The target is a peptidase inhibitor family I36 protein, or one domain of it, from an unclassified Streptomyces.

Target sequence: MPKHDPESCAIEHFCLYSRGQQEGARASYTKGTRDTALQNLPKGGWSAWNRTSEYWCLWTKPDYKGSKYRLNPGKKFDFEKIRSLLPSGDFRC

The binder is an antibody Fv, starting from: VH: QVQLVESGGGVVQPGRSLRLSCAASGFTFSRTNMHWVRQAPGKGLEWVALISPNGGTKYYADSVKGRFTISRDNSKNTVYLQVNTLRAEDTALYYCARGVGDEISVSFTDLGYWGQGTLVTVSS VL: QSVLTQPPSVSAAPGQMVTISCSGSSSNIGKQGVSWYQHLPGTAPKLLIYDNNKRPSGIPDRFSGSKSGTSVTLGITGLQTGDEADYYCGTDDSDSDEGVFGGGTKLTVL

The predicted pose of the binder on its target:
Amino acid sequence: MPKHDPESCAIEHFCLYSRGQQEGARASYTKGTRDTALQNLPKGGWSAWNRTSEYWCLWTKPDYKGSKYRLNPGKKFDFEKIRSLLPSGDFRC
Amino acid sequence: QVQLVESGGGVVQPGRSLRLSCAASGFTFSRTNMHWVRQAPGKGLEWVALISPNGGTKYYADSVKGRFTISRDNSKNTVYLQVNTLRAEDTALYYCARGVGDEISVSFTDLGYWGQGTLVTVSS
Amino acid sequence: QSVLTQPPSVSAAPGQMVTISCSGSSSNIGKQGVSWYQHLPGTAPKLLIYDNNKRPSGIPDRFSGSKSGTSVTLGITGLQTGDEADYYCGTDDSDSDEGVFGGGTKLTVL
């Protein structure tokens, strides 16, 4: 019997959204991406929910370029257009 | 050089309101999270609020939710804290602060740059 | 009533070493990077340590941080009279979505 996930982002995943406030199309990651266009976000991500136990680094351009953000475990946040992201192994990007 | 200068504190009666301001310089304000932290007399530090660079995301301590509003005007390099329905326990020195790193960090407590604070006294 | 627990005071002689502890829970210290602040009366707090064990530029290496489980420790070696201050640990709490600080530890250099 399948269980419904009452939340839009599964635990242990980093979710990126096409609009602010976790709205719109959603891409879900465990290892990040060099380019969000590869995962149903051709125009990038505008908000996120970090449901992992790791800090994540996010960039406004593909290939980890442009302005960078860092999002703590458990946090939701609205960003500039995000195009690449990775979990952080060292708290910092 | 990063500078943060708070203003707008004063002595007010319970139930009244104030608007605190923090003028920022020496960094790209429009790309930086801003925070308020306060310290009541004889007490420790208490984080109060965070606002994202475009103002789209705001976080508040439970002790101030529904009473305080953080906002910013990027054209004036200024962050604000509207403090409404003031109580005696809101008496404190209010600091604005920003994080230590070059990235836009959502951390509430890795605050590397602080102003001098502005004092709010709530007395009857 | 602080979410993070610190001893109220510690003391040691100039040139000696002290440690200051800070205890929390799995939703804060257990998951999040921890910072330490020095607060001298009449000045703004000064960041000494972030991300558990990293020092900002300008902080000498006689200040150190470490984490074990849900507790962190600030170490200060080569104590100087100018180190006499209040010290706070701080971190994020993922259950409450708040920043949290310890109650502070007063260091006296005797």

The site centres on the strands spanning Tyr69 to Asp78 and on nearby loops. Binder residues carry H: or L: for the heavy or light chain and are numbered sequentially along each, while target residues have no prefix. Every structure and binding outcome here comes from computation, not experiment.

## Design 1

Q: H:Ile104 rests on Tyr69 and forms backbone hydrogen bonds with Lys68 and Arg70, while H:Ser105 hydrogen-bonds to Arg70. With H:I104V and H:S105I, is binding tightened or loosened?

A: Loosened, by prediction. No reliable pose emerges, though losing the hydroxyl beside Arg70 may contribute.

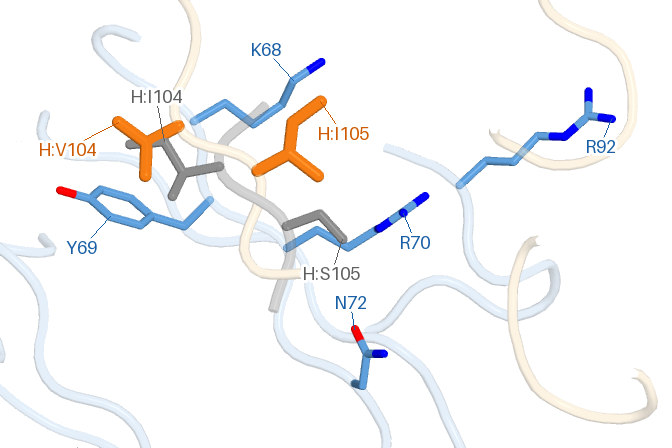
H:I104V and H:S105I near Lys68, Tyr69 and Arg70, with old side chains gray, new ones orange and target residues blue. Only one of the repeated predictions is pictured each time, with dashes for its possible hydrogen bonds; the text follows the consensus of the predictions, so the two can differ.

## Design 2

Q: L:Gln32 hydrogen-bonds to Tyr55, Asn72 and the Pro73 backbone, and framework residue L:Tyr50 lies against Arg92. Would L:Q32E with L:Y50L leave binding unaffected?

A: No, predicted binding drops sharply. The pose is uncertain, but glutamate cannot donate hydrogen bonds as glutamine does, and leucine offers arginine no ring.

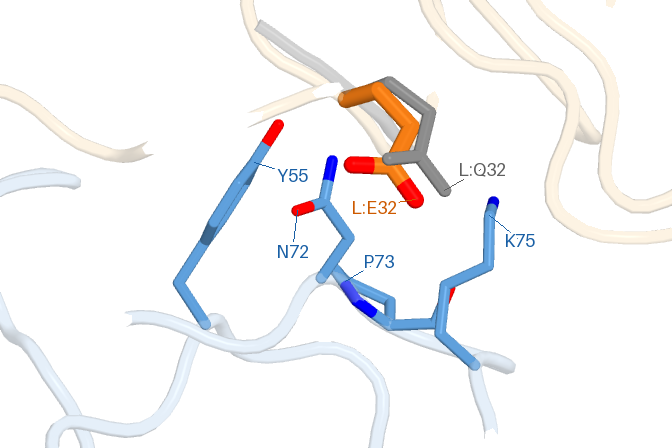
L:Q32E, laid onto the earlier pose, near Tyr55, Asn72 and Pro73.

## Design 3

Q: H:Val106 contacts Leu71 and Phe77 and pairs backbones with Arg70. How does H:V106Y stack up against the best design so far, still the starting one?

A: Behind it in predicted binding, with no dependable pose. Tyrosine may be too bulky here.

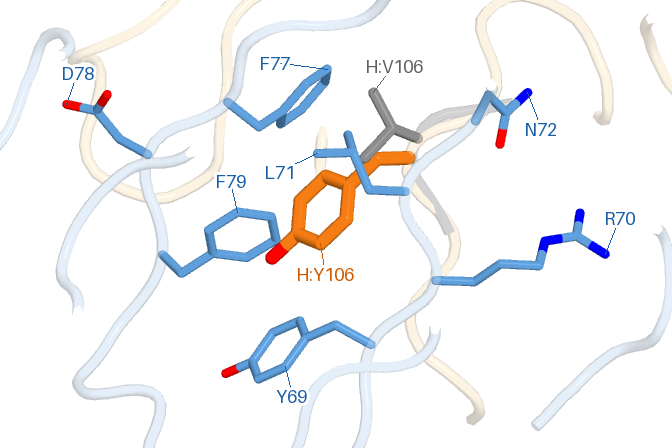
H:V106Y near Arg70, Leu71 and Phe77.

## Design 4

Q: H:Pro53 touches Phe77, and H:Ile104 meets Lys68, Tyr69 and Arg70. How do H:P53F and H:I104Y affect the bound state?

A: The model stabilises it, and both are kept. H:Phe53 reaches Tyr69, Phe79 and Glu80, while H:Tyr104 stays against Tyr69 without the backbone bonds. Added aromatic packing probably outweighs that loss and a new like-charge encounter between L:Lys54 and Arg92.

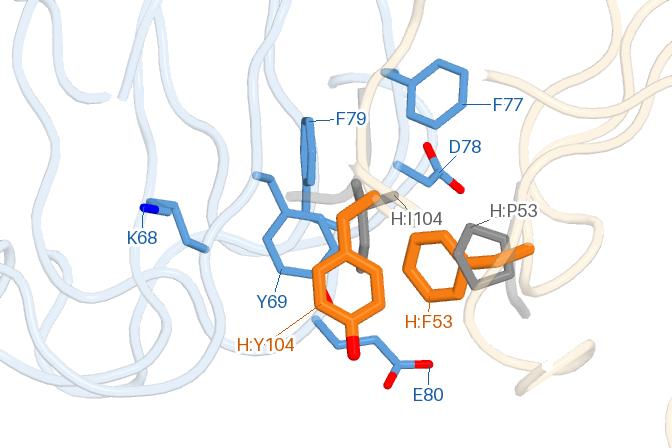
H:P53F and H:I104Y near Tyr69, Phe77, Phe79 and Glu80.

## Design 5

Q: H:Phe53 contacts Tyr69, Phe79 and Glu80, and the H:Gly56 backbone bonds to Gln21. Imagine adding H:F53Y and H:G56H. How would affinity compare?

A: Predicted affinity is far lower. Either addition could crowd CDR-H2, but without a trustworthy pose the cause stays open.

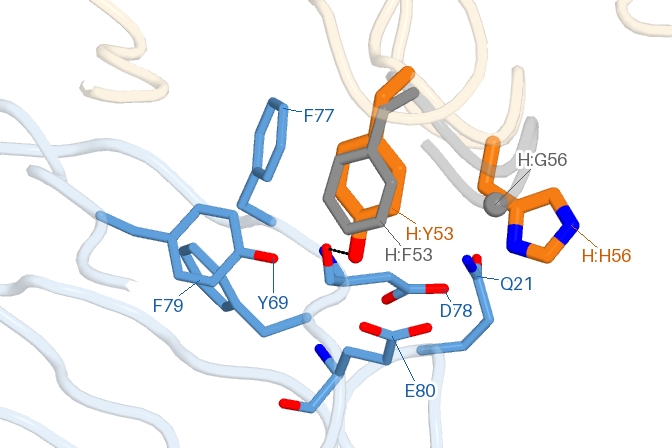
H:F53Y and H:G56H near Gln21, Tyr69 and Phe79.

## Design 6

Q: With only H:F53L, replacing the ring against Tyr69, Phe79 and Glu80, is binding tightened or loosened?

A: Loosened, in the model. Leucine retains only Phe79, although H:Tyr59 gains Phe77 and H:Val106 gains Phe79. Phenylalanine's broader face seems to suit this patch better.

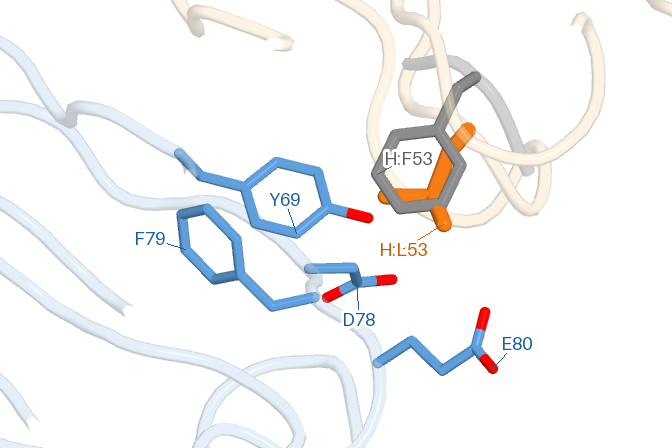
H:F53L near Tyr69, Phe79 and Glu80.

## Design 7

Q: H:Asp102 has no lasting contact, H:Ser105 bonds to Arg70, and L:Lys54 presses against the similarly charged Arg92. Would H:D102K, H:S105D and L:K54Y leave binding unaffected?

A: No, predicted binding rises, and all three are kept. H:Asp105 forms a salt bridge with Arg70, L:Tyr54 stacks against and hydrogen-bonds to Arg92, and H:Lys102 only grazes Lys68. Better partners for both arginines are a plausible explanation, though the contributions cannot be separated.

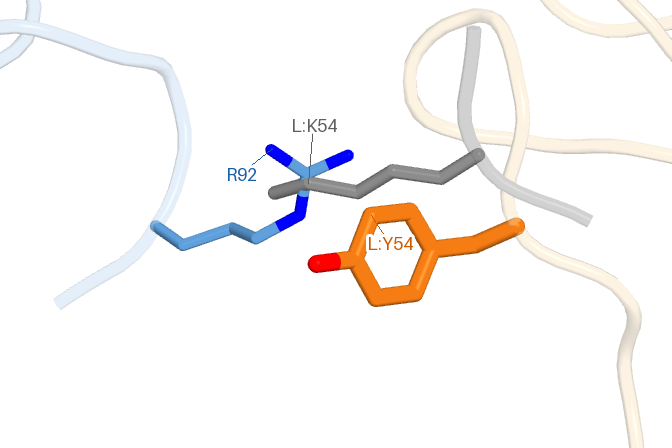
L:K54Y beside Arg92.

## Design 8

Q: H:Asn33 touches Phe77, and H:Val106 touches Leu71 and Phe77. How does the H:N33L, H:V106F variant stack up?

A: Far behind in predicted binding. H:Leu33 keeps Phe77, while H:Phe106 spreads over Tyr69, Arg70, Phe77 and Phe79 but leaves Leu71. H:Asn54 loses its hydrogen bond to Asp78, suggesting that the added bulk disturbs the fit.

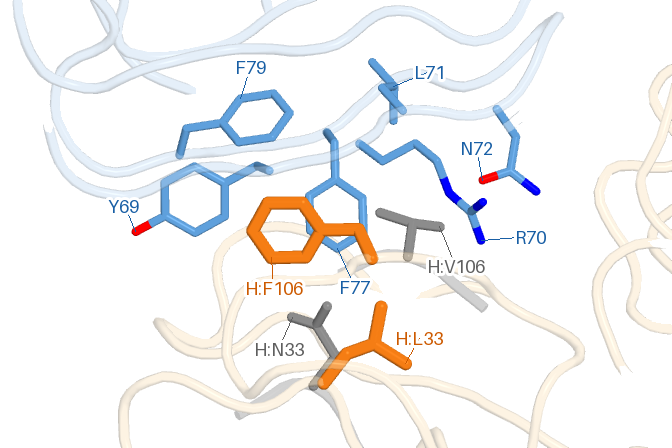
H:N33L and H:V106F near Leu71, Phe77 and Phe79.

## Design 9

Q: L:Gly33 hydrogen-bonds to Tyr55 through its backbone. What does L:G33V do to the bound state?

A: It is predicted to stabilise it, and is kept. Valine preserves the bond and nestles against Tyr55 and Phe91. Filling that hydrophobic space apparently outweighs the loss of H:Asp110's salt bridge to Arg70.

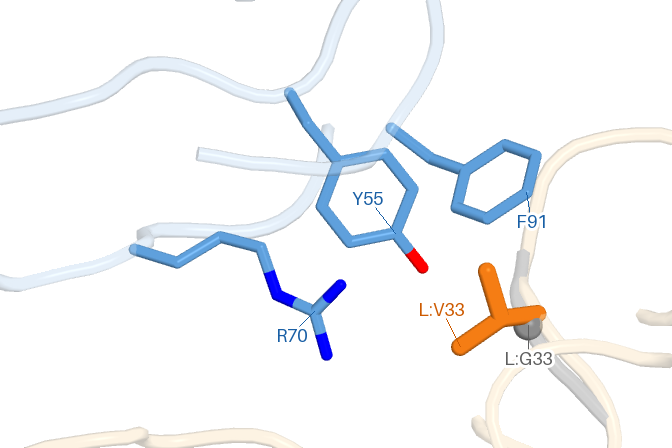
L:G33V near Tyr55 and Phe91.

## Design 10

Q: H:Asn54 bonds to Asp78, and H:Val106 meets Leu71 and Phe77. Imagine a version with H:N54H and H:V106F. How would affinity compare?

A: Lower, by computation. H:His54 bonds to the Asp78 backbone and contacts Asp78 and Phe79, H:Phe106 adds Lys75, and H:Phe53 regains Tyr69. These contacts do not explain the decline, but a ring at H:106 again accompanies one.

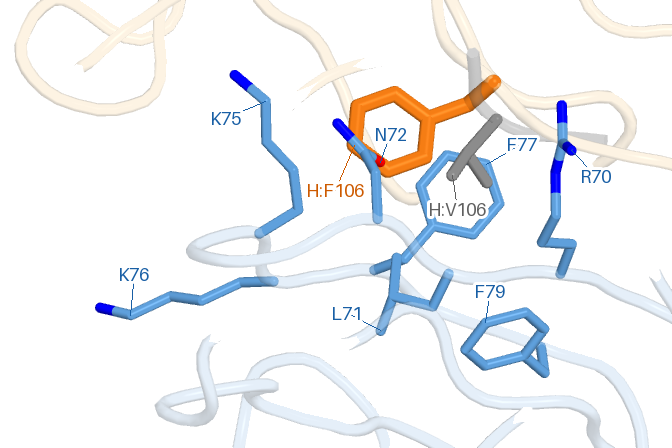
H:V106F near Leu71, Lys75 and Phe77.

## Design 11

Q: L:Lys31 skims Tyr55 and Pro73, and L:Ser96 has no persistent contact. With L:K31L and L:S96T, is binding tightened or loosened?

A: Seemingly neither, in the prediction, so neither is kept. L:Leu31 touches Ser53 and L:Thr96 remains unengaged. Both positions look peripheral.

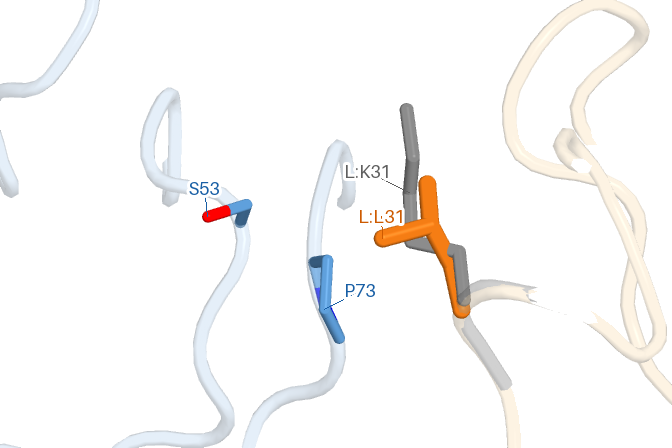
L:K31L near Ser53 and Pro73.

## Design 12

Q: H:Gly56 now just brushes Gln21 and Asp78, and H:Phe108 brushes Lys75. Would H:G56F with H:F108V leave binding unaffected?

A: No, predicted binding drops. The H:Phe56 backbone and H:Thr57 both bond to Gln21, while H:Val108 makes no steady contact. The cost may lie in loop shape, which these contacts do not reveal.

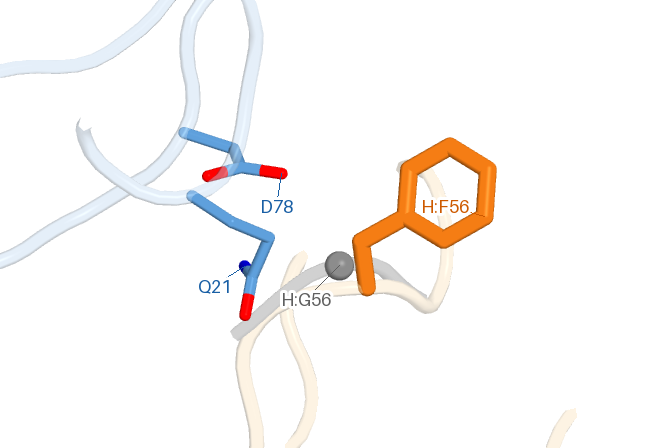
H:G56F near Gln21 and Asp78.

## Design 13

Q: H:Tyr104 rests on Tyr69 and L:Tyr54 on Arg92, while L:Asp51 bridges Arg70 and Arg92 and touches Phe91. How do H:Y104H, L:D51G and L:Y54L together stack up?

A: Behind, in predicted binding. H:His104 keeps Tyr69 and L:Leu54 contacts Phe91 and Arg92, but L:Gly51 scarcely reaches Phe91. Losing both salt bridges is the likeliest cause.

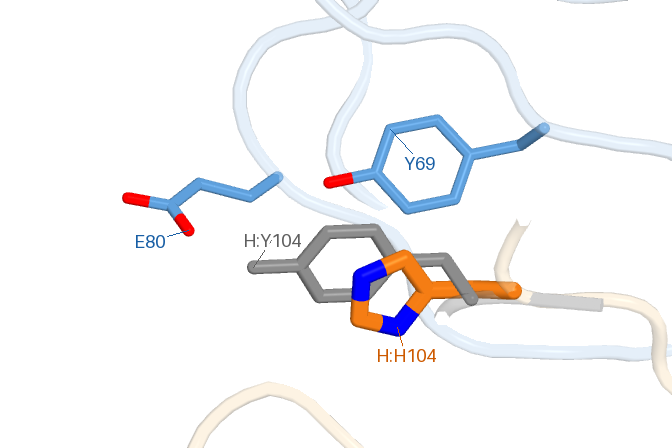
H:Y104H near Tyr69 and Glu80.

## Design 14

Q: H:Ser52 lies against Phe77, and H:Gly56 grazes Gln21 and Asp78. How do H:S52Y and H:G56S affect the bound state?

A: The modelled complex is strongly destabilised. H:Tyr52 contacts Phe77 and bonds to the Lys76 backbone, and H:Ser56 meets Asp78. However, H:Asn33 and H:Thr57 lose Phe77, and H:Phe53 trades Phe79 for Tyr69 and Phe77. The large ring may displace its neighbours.

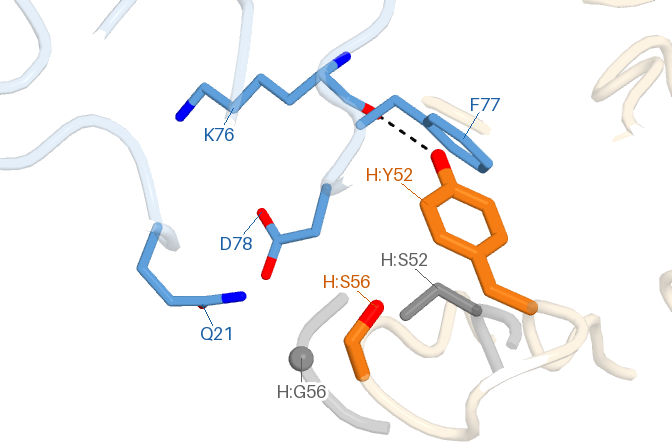
H:S52Y and H:G56S near Lys76, Phe77 and Asp78.

## Design 15

Q: Imagine L:K31L alone, replacing the lysine that skims Tyr55 and Pro73. How would affinity compare?

A: Predicted affinity is roughly unchanged. Leucine again touches Ser53, apparently exchanging one marginal contact for another.

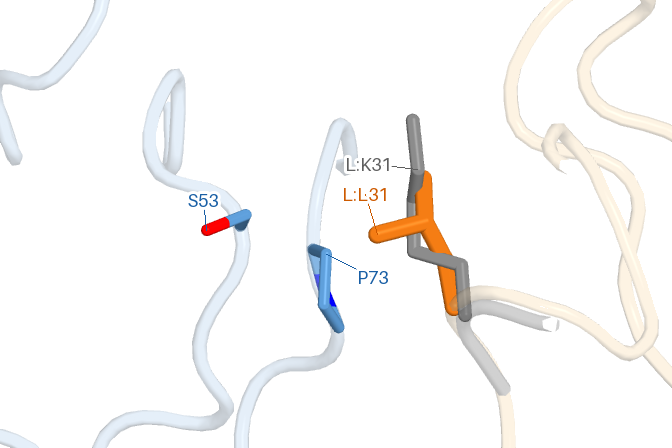
L:K31L alone, near Ser53 and Pro73.

## Design 16

Q: H:Tyr59 contacts Lys75 and bonds to the Lys76 backbone, H:Asp105 pairs with Arg70, and H:Ser107 grazes Arg70. With H:Y59H, H:D105T and H:S107Y, is binding tightened or loosened?

A: Loosened, by prediction. H:Tyr107 contacts Leu71, Asn72, Lys75 and Phe77 and bonds to the Lys76 backbone, while L:Asp92 and L:Asp93 engage Lys75. Yet H:His59 and H:Thr105 hardly reach their partners, and H:Thr57 loses a bond to Asp78. Those polar losses probably dominate.

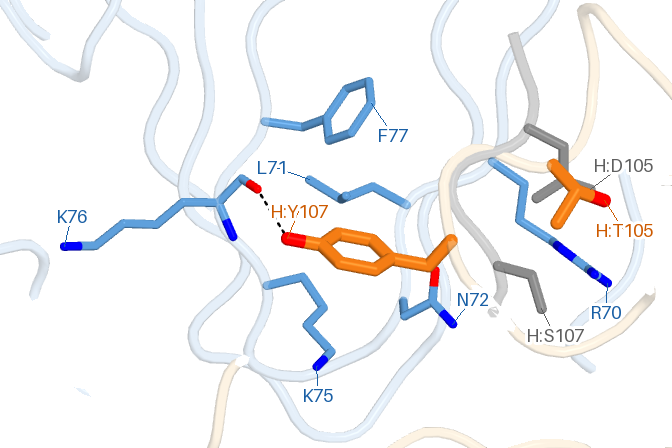
H:D105T and H:S107Y near Arg70, Lys75 and Phe77.

## Design 17

Q: H:Tyr104 rests on Tyr69, L:Lys31 skims Tyr55 and Pro73, and L:Tyr54 lies against Arg92. Would H:Y104D, L:K31L and L:Y54R leave binding unaffected?

A: Yes, essentially, in the prediction, and none is kept. H:Asp104 and L:Arg54 make only glancing contact with their partners, and L:Leu31 meets Ser53. Arg92 loses its salt bridge with L:Asp51 but gains a hydrogen bond from L:Asn53. The tie is not well explained, but it suggests that neither tyrosine is indispensable.

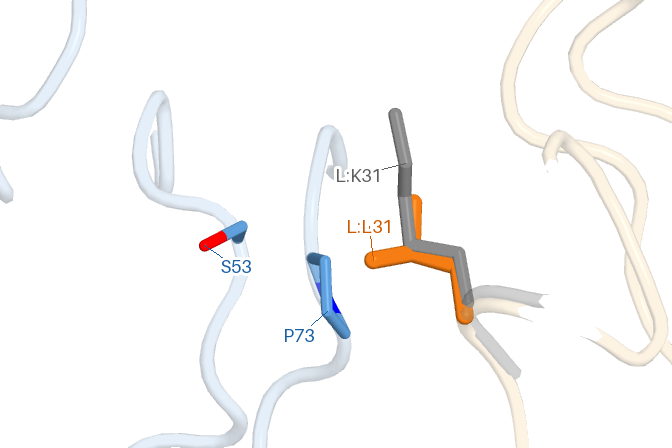
L:K31L, one of three substitutions, near Ser53 and Pro73.

## What the predictions favor

The best overall is design 9, carrying H:P53F, H:D102K, H:I104Y, H:S105D, L:G33V and L:K54Y. Its interface is confidently modelled, and its predicted binding is far better than the start's.

Final sequence: VH: QVQLVESGGGVVQPGRSLRLSCAASGFTFSRTNMHWVRQAPGKGLEWVALISFNGGTKYYADSVKGRFTISRDNSKNTVYLQVNTLRAEDTALYYCARGVGKEYDVSFTDLGYWGQGTLVTVSS VL: QSVLTQPPSVSAAPGQMVTISCSGSSSNIGKQVVSWYQHLPGTAPKLLIYDNNYRPSGIPDRFSGSKSGTSVTLGITGLQTGDEADYYCGTDDSDSDEGVFGGGTKLTVL

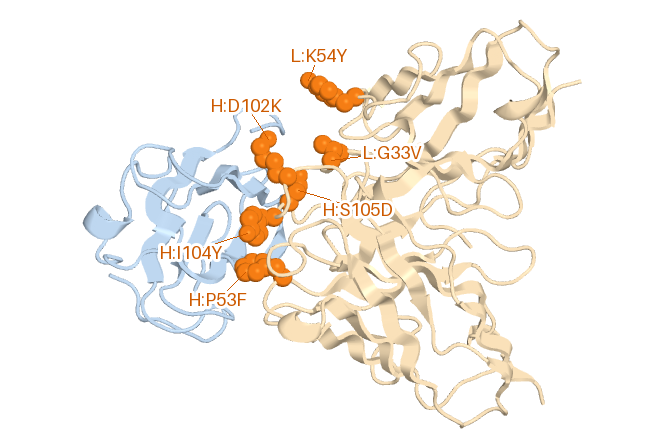
The final complex, with the target pale blue, the binder pale orange and changed side chains as orange spheres.

The predictions favor acidic residues at H:105 and L:51 facing Arg70 and Arg92. They favor closely fitted hydrophobic groups: phenylalanine at H:53 against Phe79, valine at H:106 against Leu71 and Phe77, and valine at L:33 against Tyr55 and Phe91. The best design also retains hydrogen bonds from L:Gln32 to Tyr55, Asn72 and Pro73, from H:Asn54 and H:Thr57 to Asp78, and from H:Tyr59 to Lys76. L:31 tolerates lysine or leucine, and H:104 and L:54 appear to allow some variation.

They disfavor rings at H:106, leucine at H:53 and, on evidence from combined substitutions only, enlarging H:Ser52 or H:Gly56 or removing the acids at H:105 and L:51. Extra contacts seem to help little when they displace the packing around Phe77 or the polar bonds beside it.